The starting design is a nanobody that rests its three CDR loops against a LytTR family transcriptional regulator from Spirosoma. All structures and binding effects here are computed rather than measured, and may be mistaken.

Target: MQARPGAGVRHQIEPDSVIAVTADGNYSYIHLINGERLYVSRTLSWFTQRWPELLRIHKHALINPGFINQYQLKMGKRPIGHVVMKTNLRLEVSRRRIREVETFLGQQS

Starting nanobody: QLQLVESGGGLVQAGGSMRLSCAASRNIVRYMMGWHRQAPGKQRELVAKILRGYIFYADSVKGRFTISRDNTKNTVYLQMNSLKVEDTAVYYCAAQEGVRAPTYWGQGTQVTVSS

Modelled complex:
């Protein structure tokens, strides 16, 4: 991604406008609340350091909890779960992260 | 190191209201901030938590308690209305900067609801 001084979302992205970041190899899609999707040459690990407030729910996905529309997490022998963001973006929660995601978002803490 | 200091507790009659404050020693924008409580003889339980626009309430306090934050003052509030005797507890402020970060705790403030 090339930054331009004073230009729009591409080079000065505030975390409050970001609903999710999803991986595509060594690149990432930044999903914005306005429906735009930006393609950047950064991995999810880079975003976890830059925006530690984003919640990692899958090896391929970070979400902004402030834009969750709904989520469903099933605990037990075969955990399964997903979140739906306010833009209707649906993302899976990986099995190994379901407990920590439920603890962070839900009743346990 | 994040330090949290609760205030605003005290004695209140059932049906009354009280507001708790939690002052943080640094910027809290990136933290899941929360209130927990521990009643005598019981385990500590979550009351409410907030991270940006995400808010969660325990069922026992929904509709009566409101969590809020003022990031310019690094402060989190718990507005408690329609208080009941069973709300009597030490209330603790908590902060966590992500699912794998340690939780920071305040020292607690006593809330006592008399009938």
């Amino acid at each position: 991604m090339q930054a331009r001084p004073g230009a729009g979302v591409r080079h000065q992205i505030e975390p409050d406008s970001v609903i999710a970041v999803t991986a595509d190899g060594n690149y990432s899609y930044i999903h914005l609340i306005n429906g735009e999707r930006l393609y950047v040459s950064r991995t999810l690990s880079w975003f976890t350091q830059r925006w530690p407030e984003l919640l990692r729910i899958h090896k391929h996905a970070l979400i902004n909890p402030g834009f969750i529309n709904q989520y469903q997490l099933k605990m037990g022998k075969r955990p399964i779960g997903h979140v739906v963001m306010k833009t209707n973006l649906r993302l899976e929660v990986s099995r190994r992260r379901i407990r920590e995601v439920e603890t962070f978002l839900g009743q346990q803490s | 190191q994040l330090q949290l200091v609760e205030s605003g507790g005290g004695l209140v009659q059932a049906g009354g209201s009280m507001r708790l404050s939690c002052a943080a020693s640094r910027n809290i924008v990136r933290y899941m901030m929360g209130w927990h409580r521990q009643a005598p003889g019981k385990q500590r339980e979550l009351v409410a938590k907030i991270l940006r626009g995400y808010i969660f309430y325990a069922d026992s306090v929904k509709g009566r308690f409101t969590i809020s934050r003022d990031n310019t003052k690094n402060t989190v509030y718990l507005q408690m209305n329609s208080l009941k005797v069973e709300d009597t507890a030490v209330y603790y402020c908590a902060a966590q900067e992500g699912v794998r970060a340690p939780t920071y705790w305040g020292q607690g403030t006593q809330v006592t609801v008399s009938s």

Numbering is sequential along each chain, without an antibody scheme. The binder's M32, L51, Q96 and V99 gather around F104 on a target helix, while its K49 hydrogen-bonds to the backbone nearby. Binder R52 and R100 form salt bridges with acidic target residues.

## A hydroxyl in CDR2

Binder Y54 lies against target P65 and L105 and hydrogen-bonds to the L105 backbone. What does Y54F, which removes its hydroxyl, do?

Predicted affinity falls sharply, and the starting design remains the current lead. The model cannot place the variant reliably, suggesting that the hydrogen bond matters in this setting.

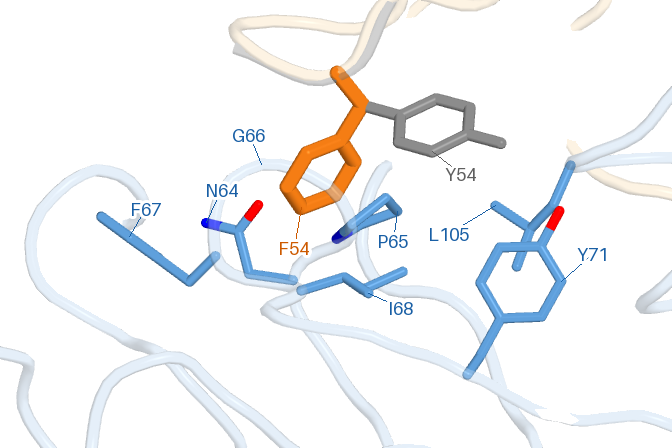
Y54F overlaid on the earlier pose near target P65 and L105, with the old side chain gray, the new one orange and target residues blue. Dashes in these pictures mark polar contacts in a single prediction; only those that persist from model to model count as bonds in the text.

## Proline in CDR3

Binder V99 touches target L55, E100 and F104. How does V99P fare?

It ranks better and becomes the current lead. Proline keeps all three contacts, while binder Y54 gains a hydrogen bond to target Y71 and binder E97 reaches target P52. The ring may hold CDR3 in a shape that suits this surface.

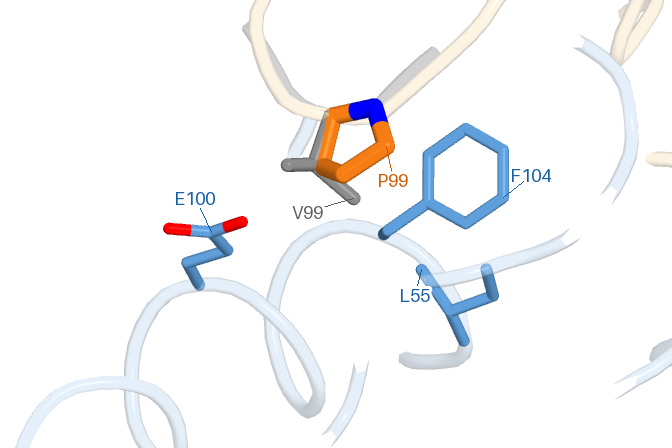
V99P beside target L55, E100 and F104.

## Positions 54 and 97

Binder Y54 now hydrogen-bonds to target Y71 and L105, and binder E97 rests on target P52. What if Y54F/E97L makes both nonpolar?

The predicted gain is large, and both mutations carry forward. F54 nestles against target I68, Y71 and L105, and L97 stays on P52. Binder D59 gains a hydrogen bond to target S109, though binder R52 loses its salt bridge to target E53.

Leucine plausibly suits P52 and avoids repelling the neighboring E53. Neither mutation can take the credit alone, however, and Y54F has a different background from its first test.

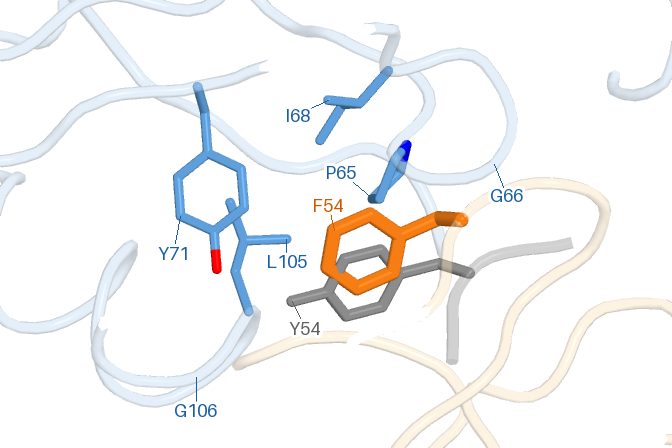
Y54F among target I68, Y71 and L105.

## Two positive charges

Binder K49 hydrogen-bonds to the backbone of target T103 and F104, and binder R100 pairs with target E100. What follows from K49A/R100S?

The variant is far less likely to bind, by the model, and has no dependable pose. Both side chains are probably too short to keep those bonds, though their effects cannot be separated here.

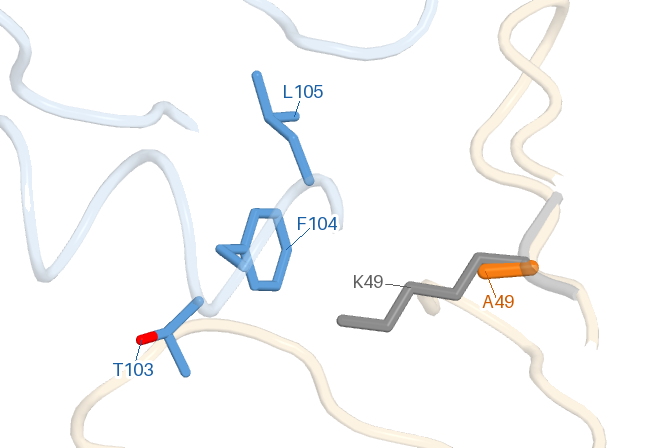
K49A overlaid on the earlier pose beside target T103, F104 and L105.

## Positions 52 and 97

Binder R52 forms a salt bridge with target D16 and touches G66 and F67, while binder L97 meets target P52. Where does R52F/L97D rank?

It ranks far worse, with no convincing placement. Removing a positive charge and adding a negative one may both be costly near the target's acidic D16 and E53.

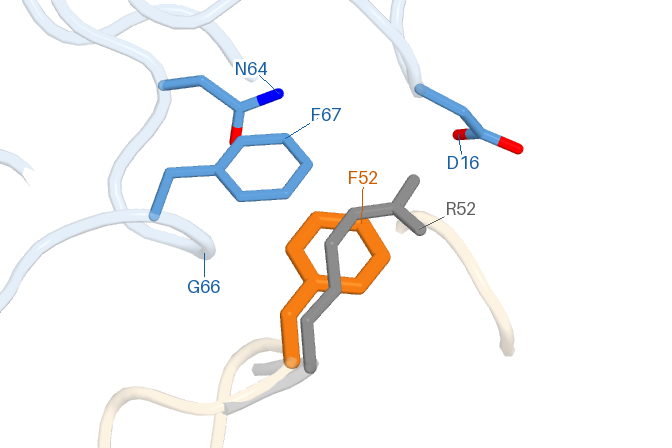
R52F from the double variant, overlaid on the earlier pose near target D16, G66 and F67.

## Position 52 alone

What does R52F do by itself, replacing the arginine that pairs with target D16?

It is predicted to impair binding severely, again leaving the pose uncertain. This mutation therefore suffices for a large loss, probably because a phenyl ring offers neither charge nor hydrogen bonds to a polar patch.

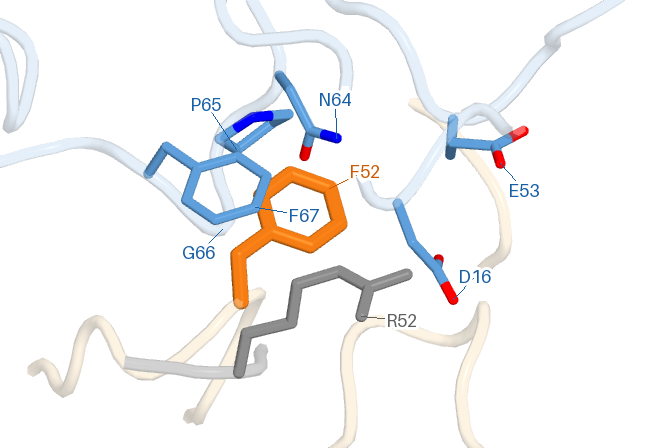
R52F overlaid on the earlier pose near target D16, E53, G66 and F67.

## Two tyrosines

Binder F54 contacts target I68, Y71 and L105, and binder F56 lies along target G106 and Q107. Does adding hydroxyls through F54Y/F56Y help or hurt?

Predicted affinity falls, so both phenylalanines stay. Y54 hydrogen-bonds to target Y71 and the L105 backbone, and Y56 to the G106 backbone, but binder L51 loses target G66. The new bonds may not repay the cost of taking the hydroxyls out of water.

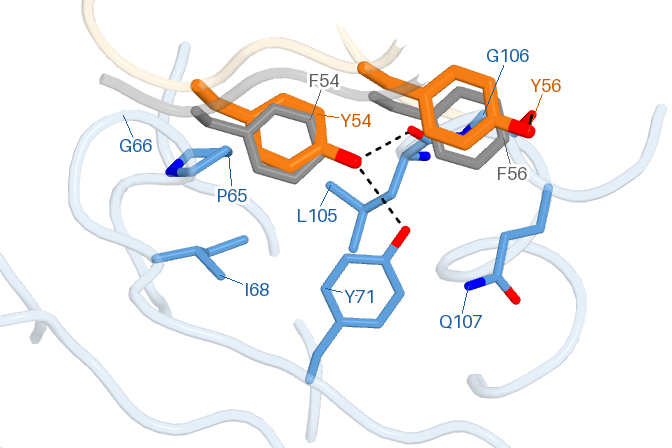
F54Y/F56Y beside target Y71, L105, G106 and Q107.

## Methionine at 54

What happens when F54M puts a flexible chain in place of the ring touching target I68, Y71 and L105?

The result is a predicted loss. Methionine retains only I68, and contacts elsewhere lapse, including that of binder Q96 with target F104. A broad ring seems better able to span this patch.

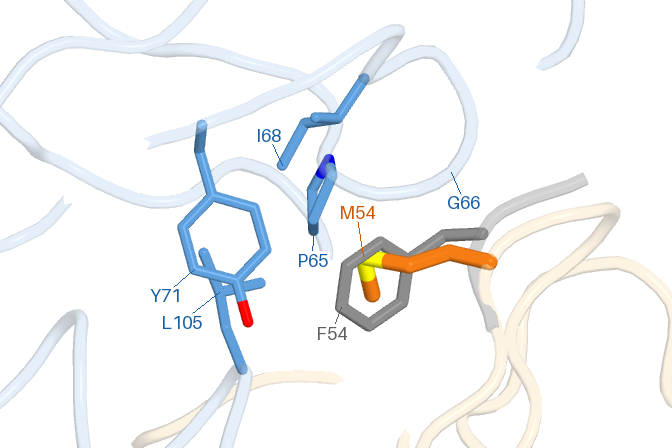
F54M near target I68, Y71 and L105.

## Asparagine at 52

Binder R52 reaches target D16, G66 and F67. How does the shorter, neutral side chain of R52N compare?

It ranks worse than the current lead. Asparagine hydrogen-bonds to the backbone of target I68, and the nanobody shifts, with its F54 leaving target L105. Arginine's reach and charge may help set the binder's orientation.

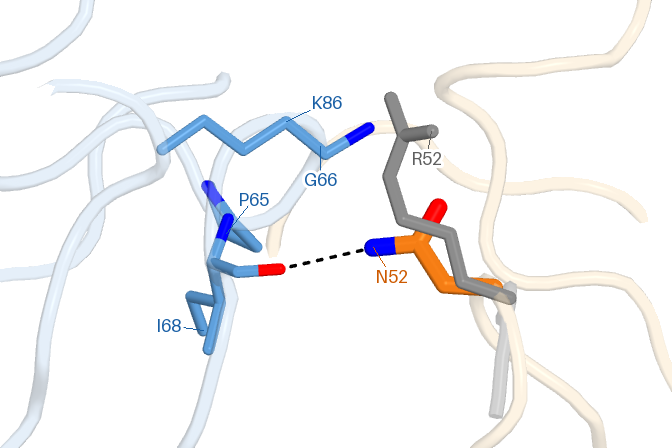
R52N near target P65, G66, I68 and K86, with the old binder overlaid on the new pose.

## Valine at 97

Binder L97 leans on target P52. What comes of shortening it with L97V?

The model makes this variant less likely to bind. Valine still touches P52, so the contacts do not explain the difference.

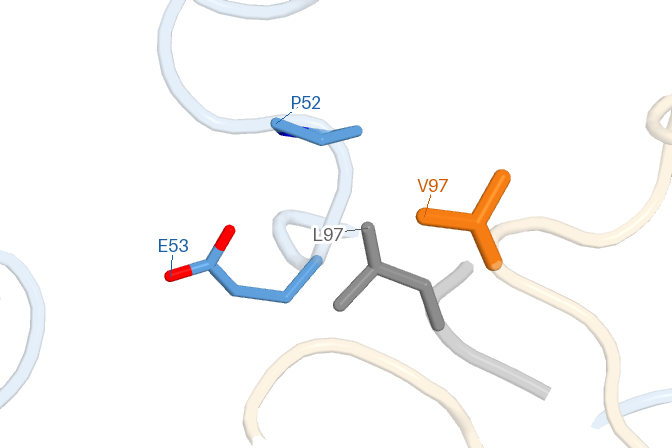
L97V beside target P52 and E53.

## Positions 32 and 98

Binder M32 presses against target F104, while binder G98 only grazes target P52, E53 and F104. What is the effect of M32Q/G98Y?

Predicted affinity drops steeply, and no reliable pose emerges. Glutamine may be too polar for F104, or tyrosine too bulky for the loop, or both.

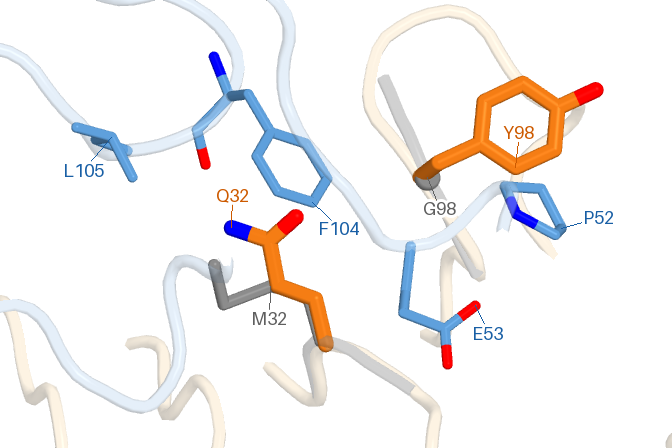
M32Q/G98Y overlaid on the earlier pose near target P52, E53 and F104.

## Methionine at 49

Binder K49 donates hydrogen bonds to the backbone of target T103 and F104. How does K49M, similar in shape but uncharged, perform?

It ranks far worse and cannot be placed with confidence. Lysine's amino group appears to be what counts, probably by satisfying exposed carbonyls at the helix end.

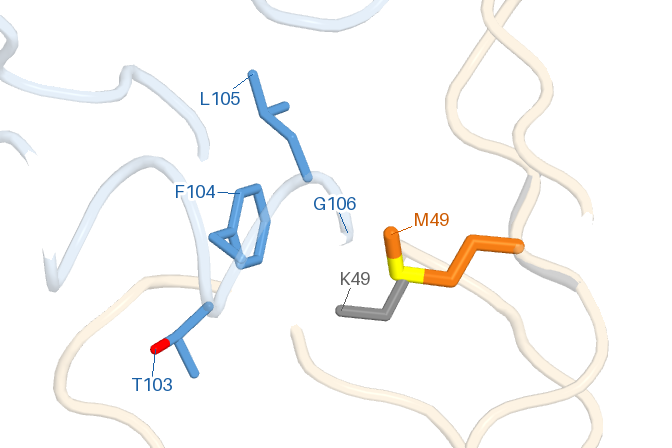
K49M overlaid on the earlier pose beside target T103, F104, L105 and G106.

## A ring at 96

Binder Q96 borders target F104. What if Q96F puts a second aromatic ring there?

A large predicted loss follows. F96 still touches F104, but binder K49 and D59 lose hydrogen bonds to target T103 and S109, and binder F54 leaves target I68. The ring may nudge the wider interface out of alignment.

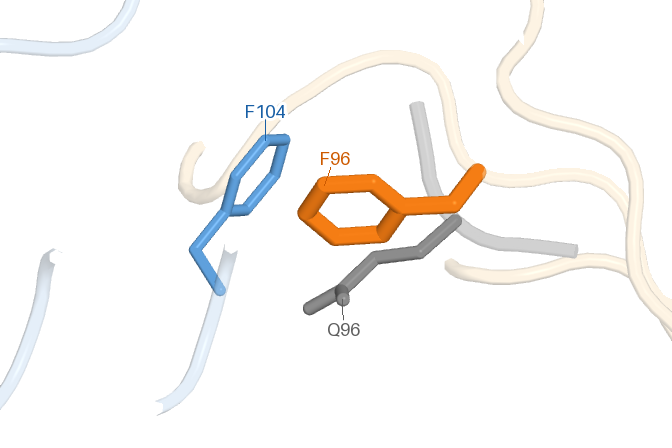
Q96F beside target F104.

## Arginine at 99

Binder P99 sits against target L55, E100 and F104. What does P99R bring to this partly acidic, partly nonpolar site?

It is predicted to impair binding greatly, with no settled pose. Any attraction to E100 is presumably outweighed by losing a compact nonpolar fit.

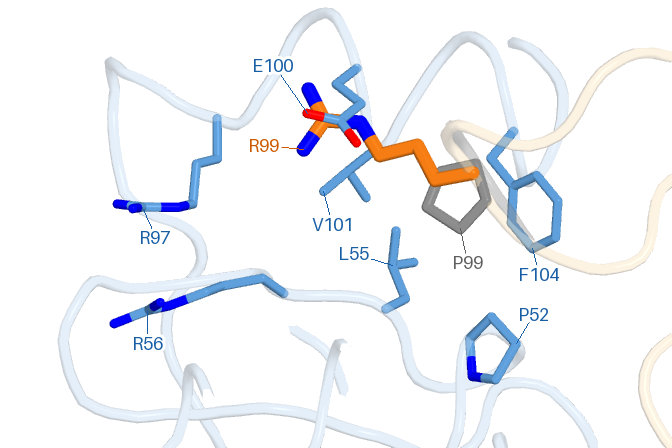
P99R overlaid on the earlier pose near target L55, R97, E100 and F104.

## Isoleucine at 98

Binder G98 just brushes target P52, E53 and F104. What happens when G98I gives it a side chain?

The variant ranks far worse, and its placement is unresolved. The loop may need glycine's small size or its unusual backbone freedom.

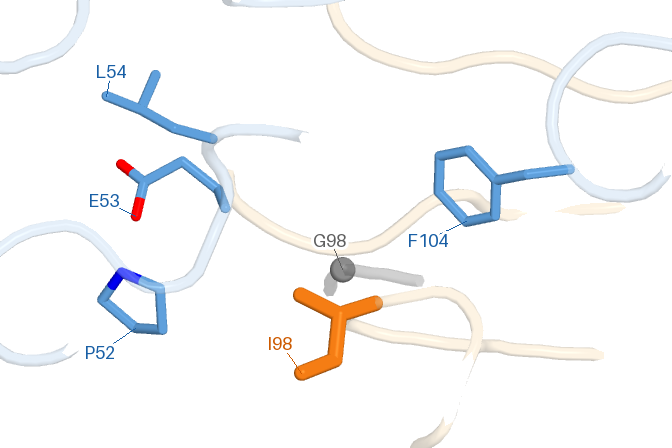
G98I overlaid on the earlier pose near target P52, E53, L54 and F104.

## Threonine at 101

Binder A101 makes no consistent contact with the target. Does A101T change anything?

Predicted affinity rises, making this the current lead. Threonine only skims target P52, too little to explain the gain, though it might steady CDR3.

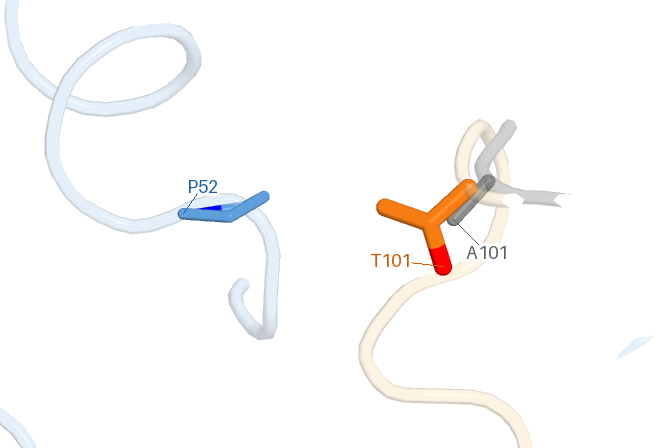
A101T near target P52.

## What the target wants

The best design overall carries Y54F/E97L/V99P/A101T. It ranks far better than the start, and its interface is predicted with confidence.

Final nanobody: QLQLVESGGGLVQAGGSMRLSCAASRNIVRYMMGWHRQAPGKQRELVAKILRGFIFYADSVKGRFTISRDNTKNTVYLQMNSLKVEDTAVYYCAAQLGPRTPTYWGQGTQVTVSS

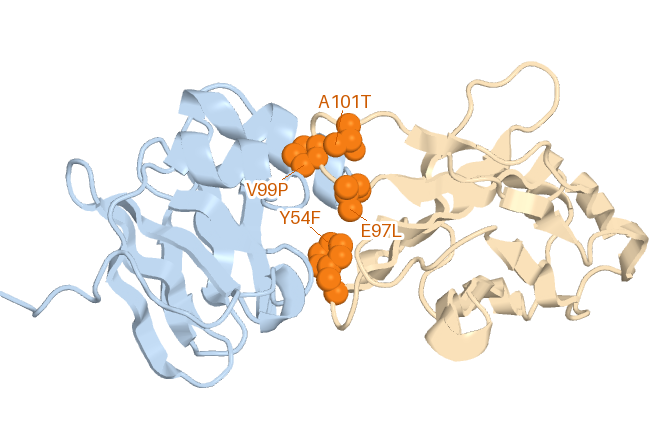
The final complex, with the target pale blue, the binder pale orange and side chains that differ from the start as orange spheres.

The predictions favor a close fit around target F104, supplied by binder M32, Q96 and a compact P99, with K49 hydrogen-bonding to the helix backbone. In CDR2 they favor a long, positive arginine at 52 near target D16, and aromatic rings at 54 and 56. Phenylalanine at 54 does well alongside L97 and P99, but poorly in the starting design.

In CDR3, the preferred design has leucine at 97 against target P52, glycine at 98 and threonine at 101, and it keeps R100 paired with target E100. The predictions argue against removing the binder's charges at 49 or 52, adding bulk at 96, 98 or 99, and assuming that extra hydrogen bonds always help.